# Antibody Fv designs against a TraR/DksA family transcriptional regulator

Target, a TraR/DksA family transcriptional regulator from Candidatus Jorgensenbacteria (possibly a single domain): MSLSEKQIKEFETRLLAEKKEIEEGIEKMRADLDFGDDTDHLDEEADETEEMTKFIGVKKPLEEKMAAIDVALERIKNGTYDKCESCGKEIELEVLEAAPESGLCKSCKIK

Starting Fv, numbered sequentially along each chain: VH: DVQLQESGPSLVKPSQTLSLTCSVTGDSISRRDWSWIRKFPGNRLEYMGYVNPLGETSYNPSLKSRISITRDTSKNQYYLDLNSVTTEDTATYYCANGYLTYWGQGTLVTVSA VL: DIVLTQSPATLSVTPGNSVSLSCRASQSVNSELHWYQQKSHESPRLLIKAASTLMSGIPSRFSGSGSGTDFTLSINSVETEDFGMYFCQQDYTDLDTFGGGTKLEIK

Predicted starting complex, target first:
């Protein structure tokens, strides 16, 4: 029932890899916005505002996932990764396999 | 339902590089550790190494710098390269997940002049 | 490296009888000891994880026990489909190791 040290290490490396992918994805999107190599078509402020609004709309859920990842990584350091933050019972392996950043067991997640 | 399948040559000459591919379906190879294991004639199993979700590797010291495990997450494949082979590298090679719960079918590689 | 020593190397048994297979580790692996069956021309199959946890789909005649350095796989009332090789494996350290195997054969 408790996660082994090997399982916790594997989840930790997954969390770090997911965070890195998110960070790189956000930076790529920001870089694409900064450099209109295109010289004559962004005469309208509305076009630039629309692109920025779309960027913010995509970025926000990724930042929320990164925050959950950071919390999960801290819980690994504190030795509480596999304990539900709501009820204190062990989080099911299937929940962590599906979403390693989860802090809630199956029953608390449904509530 | 994770499935793994090894592919590559069945015959390799001494001093050459043995190269194998593991194709994975039913899971993303970016999510967990992925391993190579081999079974020698006479039924001895040897763990060769793994690659983790960060792309970092860990190798059996007995294989030293001869082994390389790499991956291509866009193809959902990972690879084994074993350099400077000898006849003692003749074995059935398996790919498997990090917990060794899902195994490929195995591929016999014979090293012979 | 953690050395896993399996005994006996070969075990001859008449179907219907019970057997026990031994695996001894050179240092403690706590409960991180796993048992595999491998029949001819097949891939290894995980039977028991973490010393005593029976995997889904494995017949209840299989059981595992032990911790630390001494581990046992038991088969109650061996059936003809049980003949083959049995390996123990540890993953307590970063380098997994396997035992040399026990061949279970018909007497």
């Amino acid at each position: 029932m408790s996660l082994s040290e090997k399982q916790i290490k594997e989840f930790e490396t997954r969390l770090l890899a997911e965070k890195k992918e998110i960070e790189e994805g956000i930076e790529k999107m920001r870089a694409d916005l900064d450099f209109g190599d295109d010289t004559d078509h962004l005469d309208e402020e509305a076009d630039e505002t629309e692109e920025m609004t779309k960027f913010i709309g995509v970025k926000k859920p990724l930042e929320e996932k990164m925050a959950a990842i950071d919390v999960a990584l801290e819980r690994i350091k504190n030795g509480t990764y596999d304990k539900c933050e709501s009820c204190g019972k062990e989080i099911e392996l299937e929940v962590l396999e599906a979403a390693p950043e989860s802090g809630l067991c199956k029953s608390c997640k449904i509530k | 339902d994770v499935q793994l399948q090894e592919s590559g040559p069945s015959l390799v000459k001494p001093s050459q590089t043995l190269s194998l591919t593991c194709s994975v379906t039913g899971d993303s190879i970016s999510r967990r550790d992925w391993s190579w294991i081999r079974k020698f004639p006479g039924n001895r199993l040897e763990y060769m190494g793994y690659v983790n979700p960060l792309g970092e590797t860990s190798y059996n010291p007995s294989l030293k710098s001869r082994i390389s495990i790499t991956r291509d997450t866009s193809k959902n494949q990972y690879y084994l390269d074993l350099n400077s082979v000898t006849t003692e590298d003749t074995a059935t090679y398996y790919c498997a997940n990090g917990y060794l719960t899902y195994w490929g079918q195995g591929t016999l590689v014979t090293v012979s002049a | 490296d953690i050395v896993l020593t399996q005994s006996p190397a070969t075990l001859s048994v008449t179907p219907g009888n019970s057997v026990s297979l031994s695996c001894r580790a050179s240092q403690s692996v706590n409960s991180e000891l796993h048992w595999y069956q491998q029949k001819s021309h097949e891939s290894p199959r995980l039977l028991i994880k973490a010393a005593s946890t029976l995997m889904s789909g494995i017949p209840s005649r299989f059981s595992g026990s032990g911790s630390g350095t001494d581990f046992t796989l038991s088969i109650n009332s061996v059936e003809t489909e049980d003949f083959g090789m049995y390996f123990c494996q540890q993953d307590y350290t970063d380098l997994d190791t396997f035992g040399g195997g026990t061949k279970l054969e018909i007497k």

All structures and effects on binding described here are computed predictions, not laboratory measurements.

## 1. Heavy-chain Y99->L

If heavy-chain Y99->L is introduced, predicted binding improves. In CDR-H3, the tyrosine lies against target Q7 and E10 and hydrogen-bonds to E10, whereas leucine rests on Q7 and K6. Elsewhere, heavy-chain R32 is no longer close to the like charge of target R14, and heavy-chain L54 loses contact with target T13. A compact aliphatic group may suit the hydrocarbon stems of K6 and Q7 well enough to offset the lost hydrogen bond. This design becomes the parent.

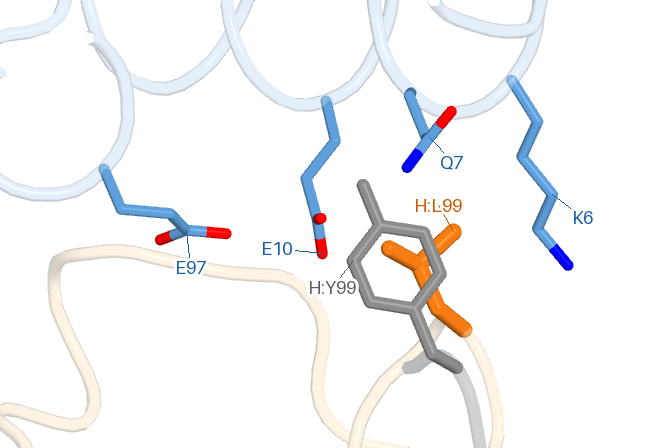
Heavy-chain Y99->L with target K6, Q7, E10 and E97, showing the old side chain in gray, the new one in orange and target residues in blue. Dashes in these pictures mark polar contacts in a single prediction; only those that persist from model to model count as bonds in the text.

## 2. Heavy-chain P53->Y

For the heavy-chain P53->Y variant, the expected strength of binding shrinks sharply. The CDR-H2 proline sits against target T13 and R14, but the tyrosine design cannot be placed reliably on the target. Proline is small and restrains the backbone, so the edit may crowd the site or alter the loop. The parent is retained.

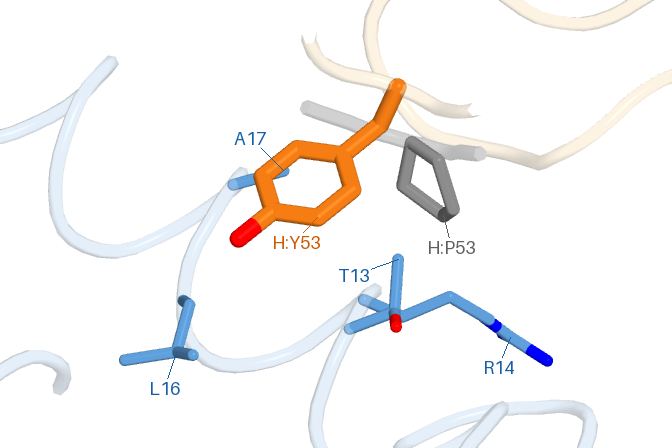
Heavy-chain P53->Y with target T13, R14, L16 and A17.

## 3. Heavy-chain R32->D/P53->V

Heavy-chain R32->D/P53->V yields a binder predicted to grip the target far less firmly than the parent, and no dependable complex emerges. R32 in CDR-H1 forms a salt bridge with target E97, which aspartate would be expected to repel. Valine replaces the proline that meets target T13 and R14. Either edit could be responsible, and neither is kept.

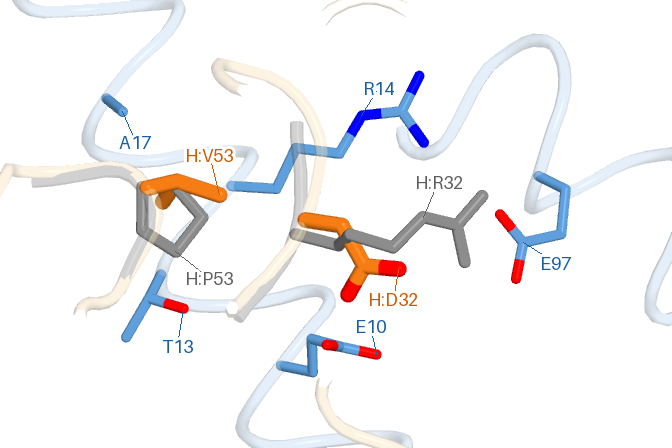
Heavy-chain R32->D/P53->V, laid onto the parent's pose, with target E10, T13, R14, A17 and E97.

## 4. Heavy-chain G98->V/L99->T

Modelled engagement of the target by the heavy-chain G98->V/L99->T variant wanes greatly. In the parent, the G98 backbone hydrogen-bonds to target K6, and L99 covers target K6 and Q7. The variant's binding geometry is unresolved. Adjacent beta-branched residues may strain CDR-H3, and threonine offers less nonpolar surface than leucine, but these effects cannot be separated. The parent stands.

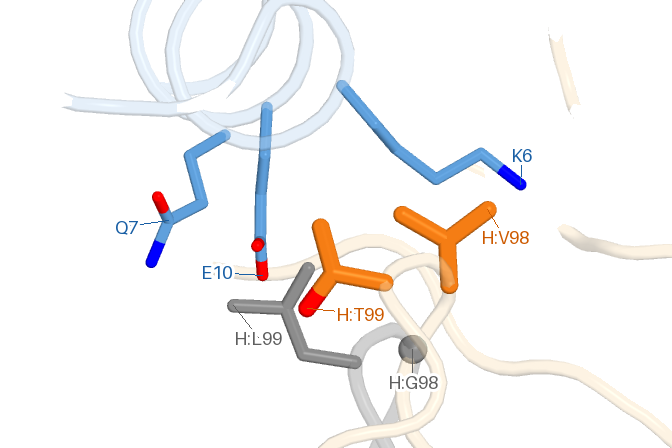
Heavy-chain G98->V/L99->T with target K6, Q7 and E10.

## 5. Heavy-chain D33->L/Y50->N

If heavy-chain D33->L/Y50->N is introduced, the prediction is a severe impairment of binding, with no trustworthy placement of the Fv. D33 in CDR-H1 makes a backbone hydrogen bond to target E10, although its carboxylate sits near that like charge. Y50 in CDR-H2 only grazes target K9. These contacts do not explain the loss, and both edits are discarded.

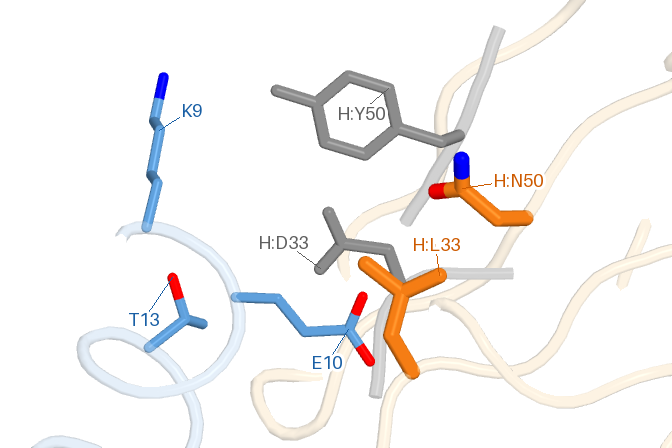
Heavy-chain D33->L/Y50->N with target K9, E10 and T13.

## 6. Heavy-chain R31->H/light-chain T53->M

For the heavy-chain R31->H/light-chain T53->M variant, the predicted strength of binding grows. Arginine at CDR-H1 position 31 lies against target R14, bringing two positive charges together; histidine, which is mostly neutral, preserves the contact without that repulsion. In CDR-L2, threonine scarcely reaches target M1, while the longer methionine settles against it. Heavy-chain D33 loses its packing against target E10. Charge relief and added nonpolar contact could each contribute, and both edits enter the parent.

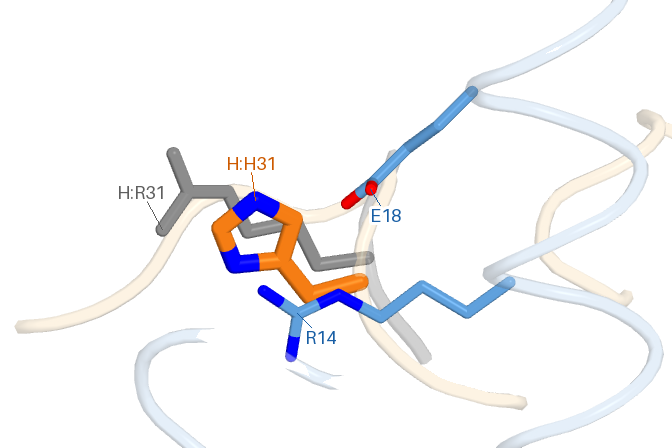
Heavy-chain R31->H with target R14 and E18.

## 7. Heavy-chain D33->H/G98->W

Heavy-chain D33->H/G98->W yields a binder expected to hold the target more firmly than the parent does. H33 keeps the backbone hydrogen bond to target E10, removes the pairing of like charges, and lays its ring against target E10 and T13. W98 retains the backbone hydrogen bond to target K6 and spreads over target K6, K9 and E10, where glycine offers no side chain. The rings plausibly suit the aliphatic stems of these charged residues, though their separate contributions are unknown. Both edits are carried forward.

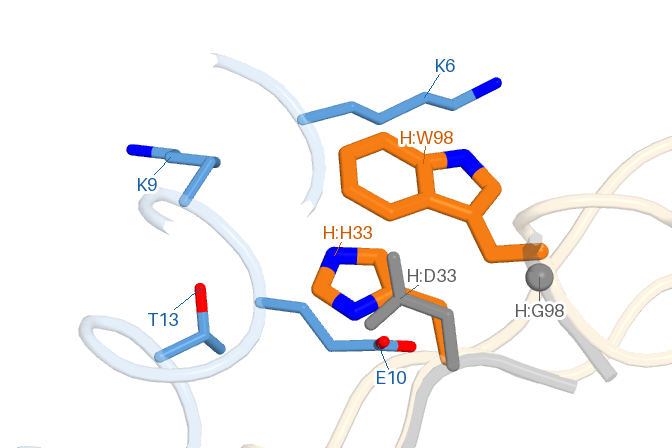
Heavy-chain D33->H/G98->W with target K6, K9, E10 and T13.

## 8. Heavy-chain P53->G/W98->E

Predicted engagement by the heavy-chain P53->G/W98->E variant falls steeply, and its position on the target is uncertain. Glycine gives up the ring that meets target T13 and R14 and may loosen CDR-H2. Glutamate removes the broad surface covering target K6, K9 and E10, and would put a negative charge near E10. Either could account for the loss. The parent is unchanged.

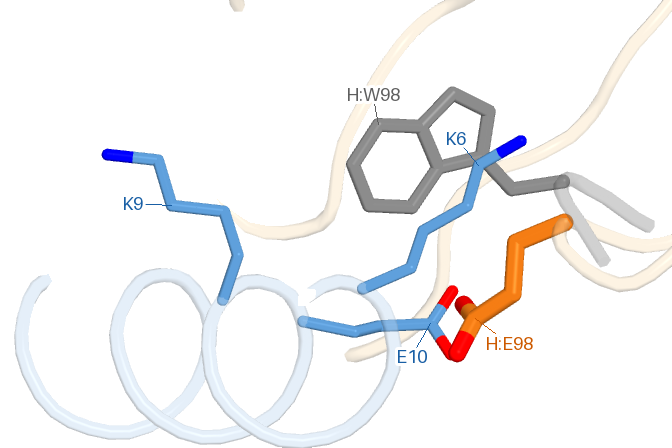
Heavy-chain W98->E, laid onto the parent's pose, with target K6, K9 and E10.

## 9. Heavy-chain L54->F/light-chain D96->E

If heavy-chain L54->F/light-chain D96->E is introduced, computed binding is impaired. The CDR-H2 leucine touches target T13, L16 and A17; phenylalanine keeps L16 and A17 but trades T13 for K20. In CDR-L3, glutamate preserves the aspartate's salt bridge with target K6.

Heavy-chain H31 gains contacts with target A17 and E18 and a hydrogen bond to target E21. However, heavy-chain H33, N52 and P53 lose packing against target E10, T13 and R14, respectively. The larger ring may ease the loops away from the center of the site. Neither edit is adopted.

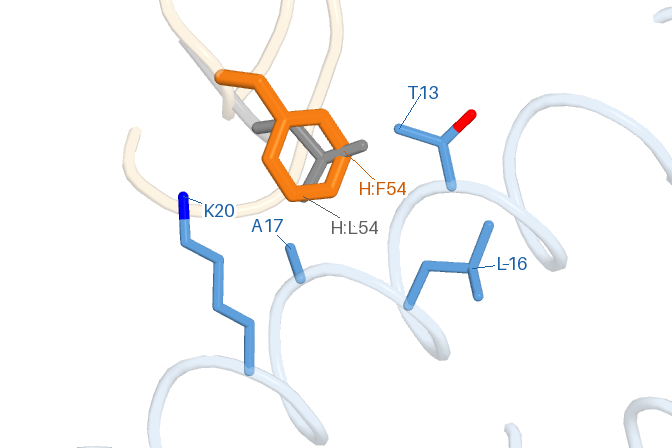
Heavy-chain L54->F with target T13, L16, A17 and K20.

## 10. Heavy-chain W98->E/L99->E

For the heavy-chain W98->E/L99->E variant, expected binding strength drops heavily, and no credible bound arrangement is found. The parent's tryptophan and leucine together cover target K6, Q7, K9 and E10. Glutamates could in principle pair with the lysines, but they sacrifice nonpolar surface and add acid near target E10 and light-chain D91 and D96. This patch appears to favor coverage over further negative charge. The parent remains.

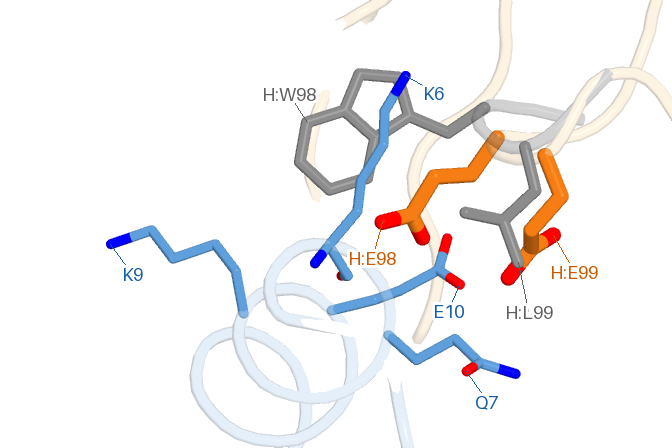
Heavy-chain W98->E/L99->E, laid onto the parent's pose, with target K6, Q7, K9 and E10.

## 11. Light-chain D91->T

Light-chain D91->T yields a binder with a much weaker predicted grip than the parent. The CDR-L3 aspartate forms a salt bridge with target K6, which the neutral threonine hardly contacts. A new salt bridge between heavy-chain R32 and target E10 does not compensate. As the edit is made alone, it suggests that pairing K6 from this position is central to the interface. D91 is retained.

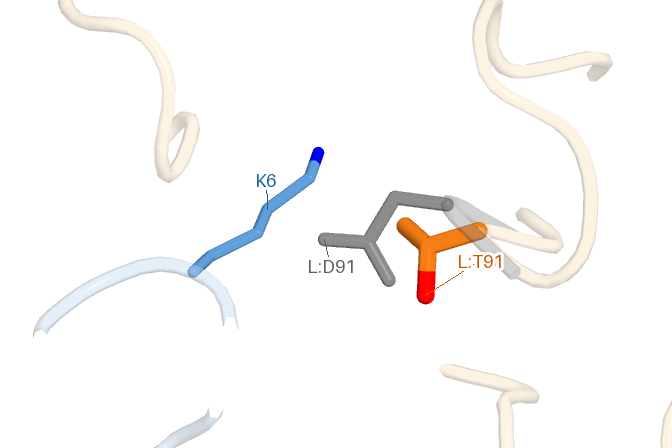
Light-chain D91->T with target K6.

## 12. Heavy-chain H33->R

Modelled engagement by the heavy-chain H33->R variant weakens greatly. Arginine keeps the packing and backbone hydrogen bond at target E10 and adds a salt bridge there, but it leaves target T13 and brings its charge up against target K6.

The Fv shifts. Heavy-chain W98 gains target Q7 and F11 but loses its backbone hydrogen bond to K6. Heavy-chain H31 parts from target R14, while heavy-chain R32 loses packing against E10 and approaches the like charge of R14. A long cation apparently fits poorly so near K6, despite the added ion pair. The edit is dropped.

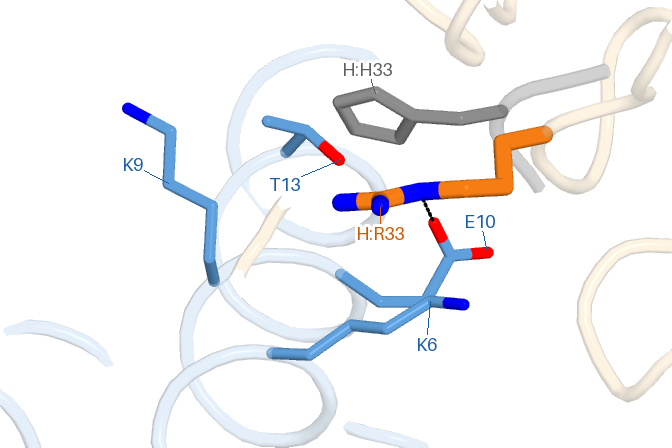
Heavy-chain H33->R with target K6, K9, E10 and T13.

## 13. Heavy-chain P53->H/L54->F

If heavy-chain P53->H/L54->F is introduced, predicted binding suffers badly. Histidine contacts target A17 in place of the proline's T13 and R14, and the salt bridge between heavy-chain R32 and target E97 disappears. Phenylalanine meets the same target residues as leucine: T13, L16 and A17. The contacts and the earlier proline replacements point toward position 53, although phenylalanine may share the cost. The parent is kept.

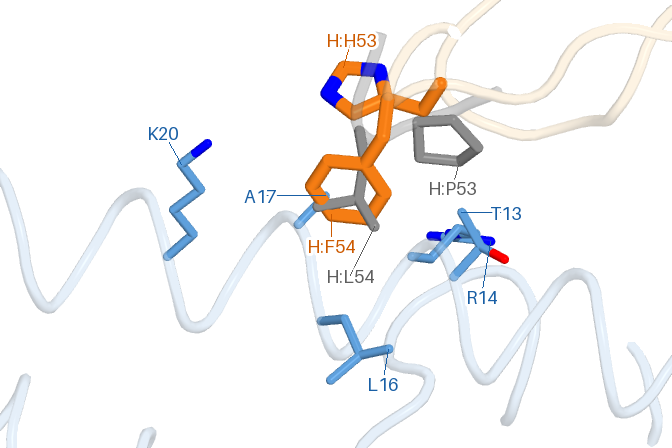
Heavy-chain P53->H/L54->F with target T13, R14, L16, A17 and K20.

## 14. Light-chain D96->E

For the light-chain D96->E variant, the computed strength of binding stays about the same. Both acids form a salt bridge with target K6, so the extra methylene seems to be tolerated. By inference, heavy-chain L54->F is the likelier source of the loss in design 9. The parent keeps D96.

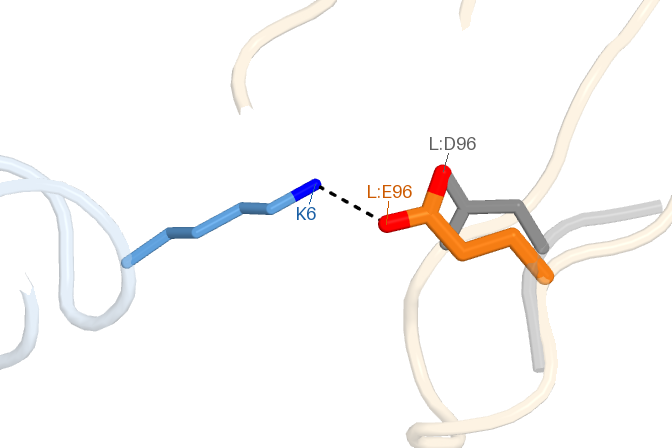
Light-chain D96->E with target K6.

## 15. Heavy-chain R32->H/H33->Y

Heavy-chain R32->H/H33->Y yields a binder expected to grip less firmly than the parent. H32 only brushes target E10 and lacks the arginine's salt bridge with target E97. Y33 preserves the histidine's contacts with target E10 and T13 and adds a hydrogen bond to T13. Elsewhere, heavy-chain W98 loses its backbone hydrogen bond to target K6, heavy-chain L99 leaves target Q7, and light-chain D96 loses its salt bridge with K6. The missing E97 anchor or the bulkier ring could each unsettle the interface. Neither edit is kept.

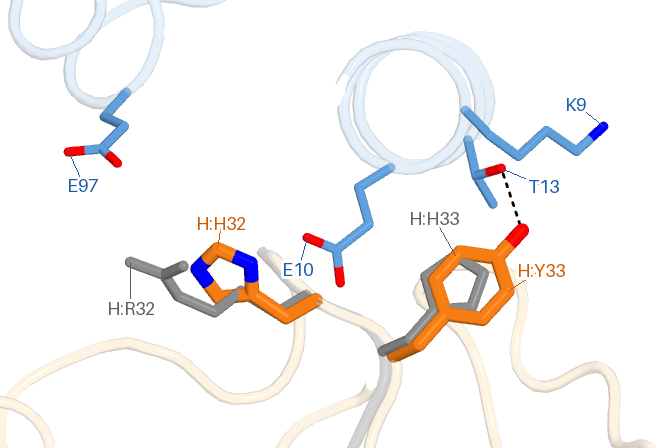
Heavy-chain R32->H/H33->Y with target K9, E10, T13 and E97.

## Final design and target preferences

Design 7 is the best overall, combining heavy-chain R31->H/D33->H/G98->W/Y99->L with light-chain T53->M. Its interface is modelled with confidence, and it is predicted to bind far better than the starting Fv.

Final sequence: VH: DVQLQESGPSLVKPSQTLSLTCSVTGDSISHRHWSWIRKFPGNRLEYMGYVNPLGETSYNPSLKSRISITRDTSKNQYYLDLNSVTTEDTATYYCANWLLTYWGQGTLVTVSA VL: DIVLTQSPATLSVTPGNSVSLSCRASQSVNSELHWYQQKSHESPRLLIKAASMLMSGIPSRFSGSGSGTDFTLSINSVETEDFGMYFCQQDYTDLDTFGGGTKLEIK

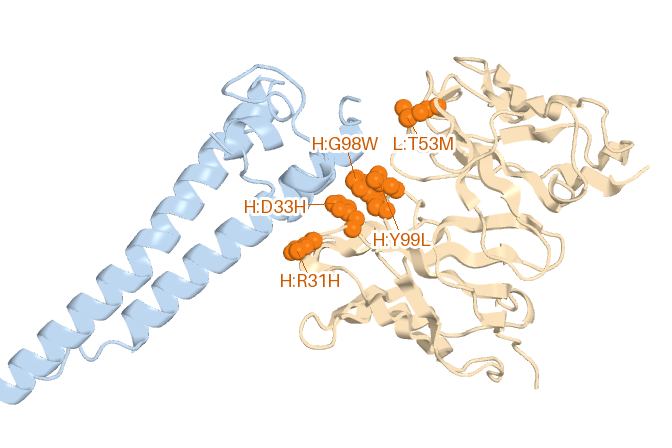
The final complex, with the target in pale blue, the binder in pale orange and side chains that differ from the start as orange spheres.

The predictions favor a binder that pairs the charge of target K6 and covers the helical face running from there to A17. K6 calls for aspartate at light-chain 91, supported by either acid at light-chain 96. Heavy-chain W98 and L99 supply aromatic and aliphatic cover for target K6, Q7, K9 and E10. Further along, heavy-chain P53 fits target T13 and R14, and heavy-chain L54 suits target T13, L16 and A17.

In CDR-H1, the favored arrangement is arginine at 32 to pair with target E97, flanked by histidines that meet target R14, E10 and T13 without like-charge repulsion. Light-chain M53 adds contact with target M1. These histidines, the methionine and W98 all enter through paired edits, so their individual value is uncertain.

The predictions disfavor replacing heavy-chain P53, removing the acid at light-chain 91 and placing arginine at heavy-chain 33. Designs with glutamate at heavy-chain 98, phenylalanine at heavy-chain 54 or a replacement for heavy-chain R32 also fare worse, though always alongside another edit. A new salt bridge or hydrogen bond is not expected to help when it comes at the expense of the contacts around target K6.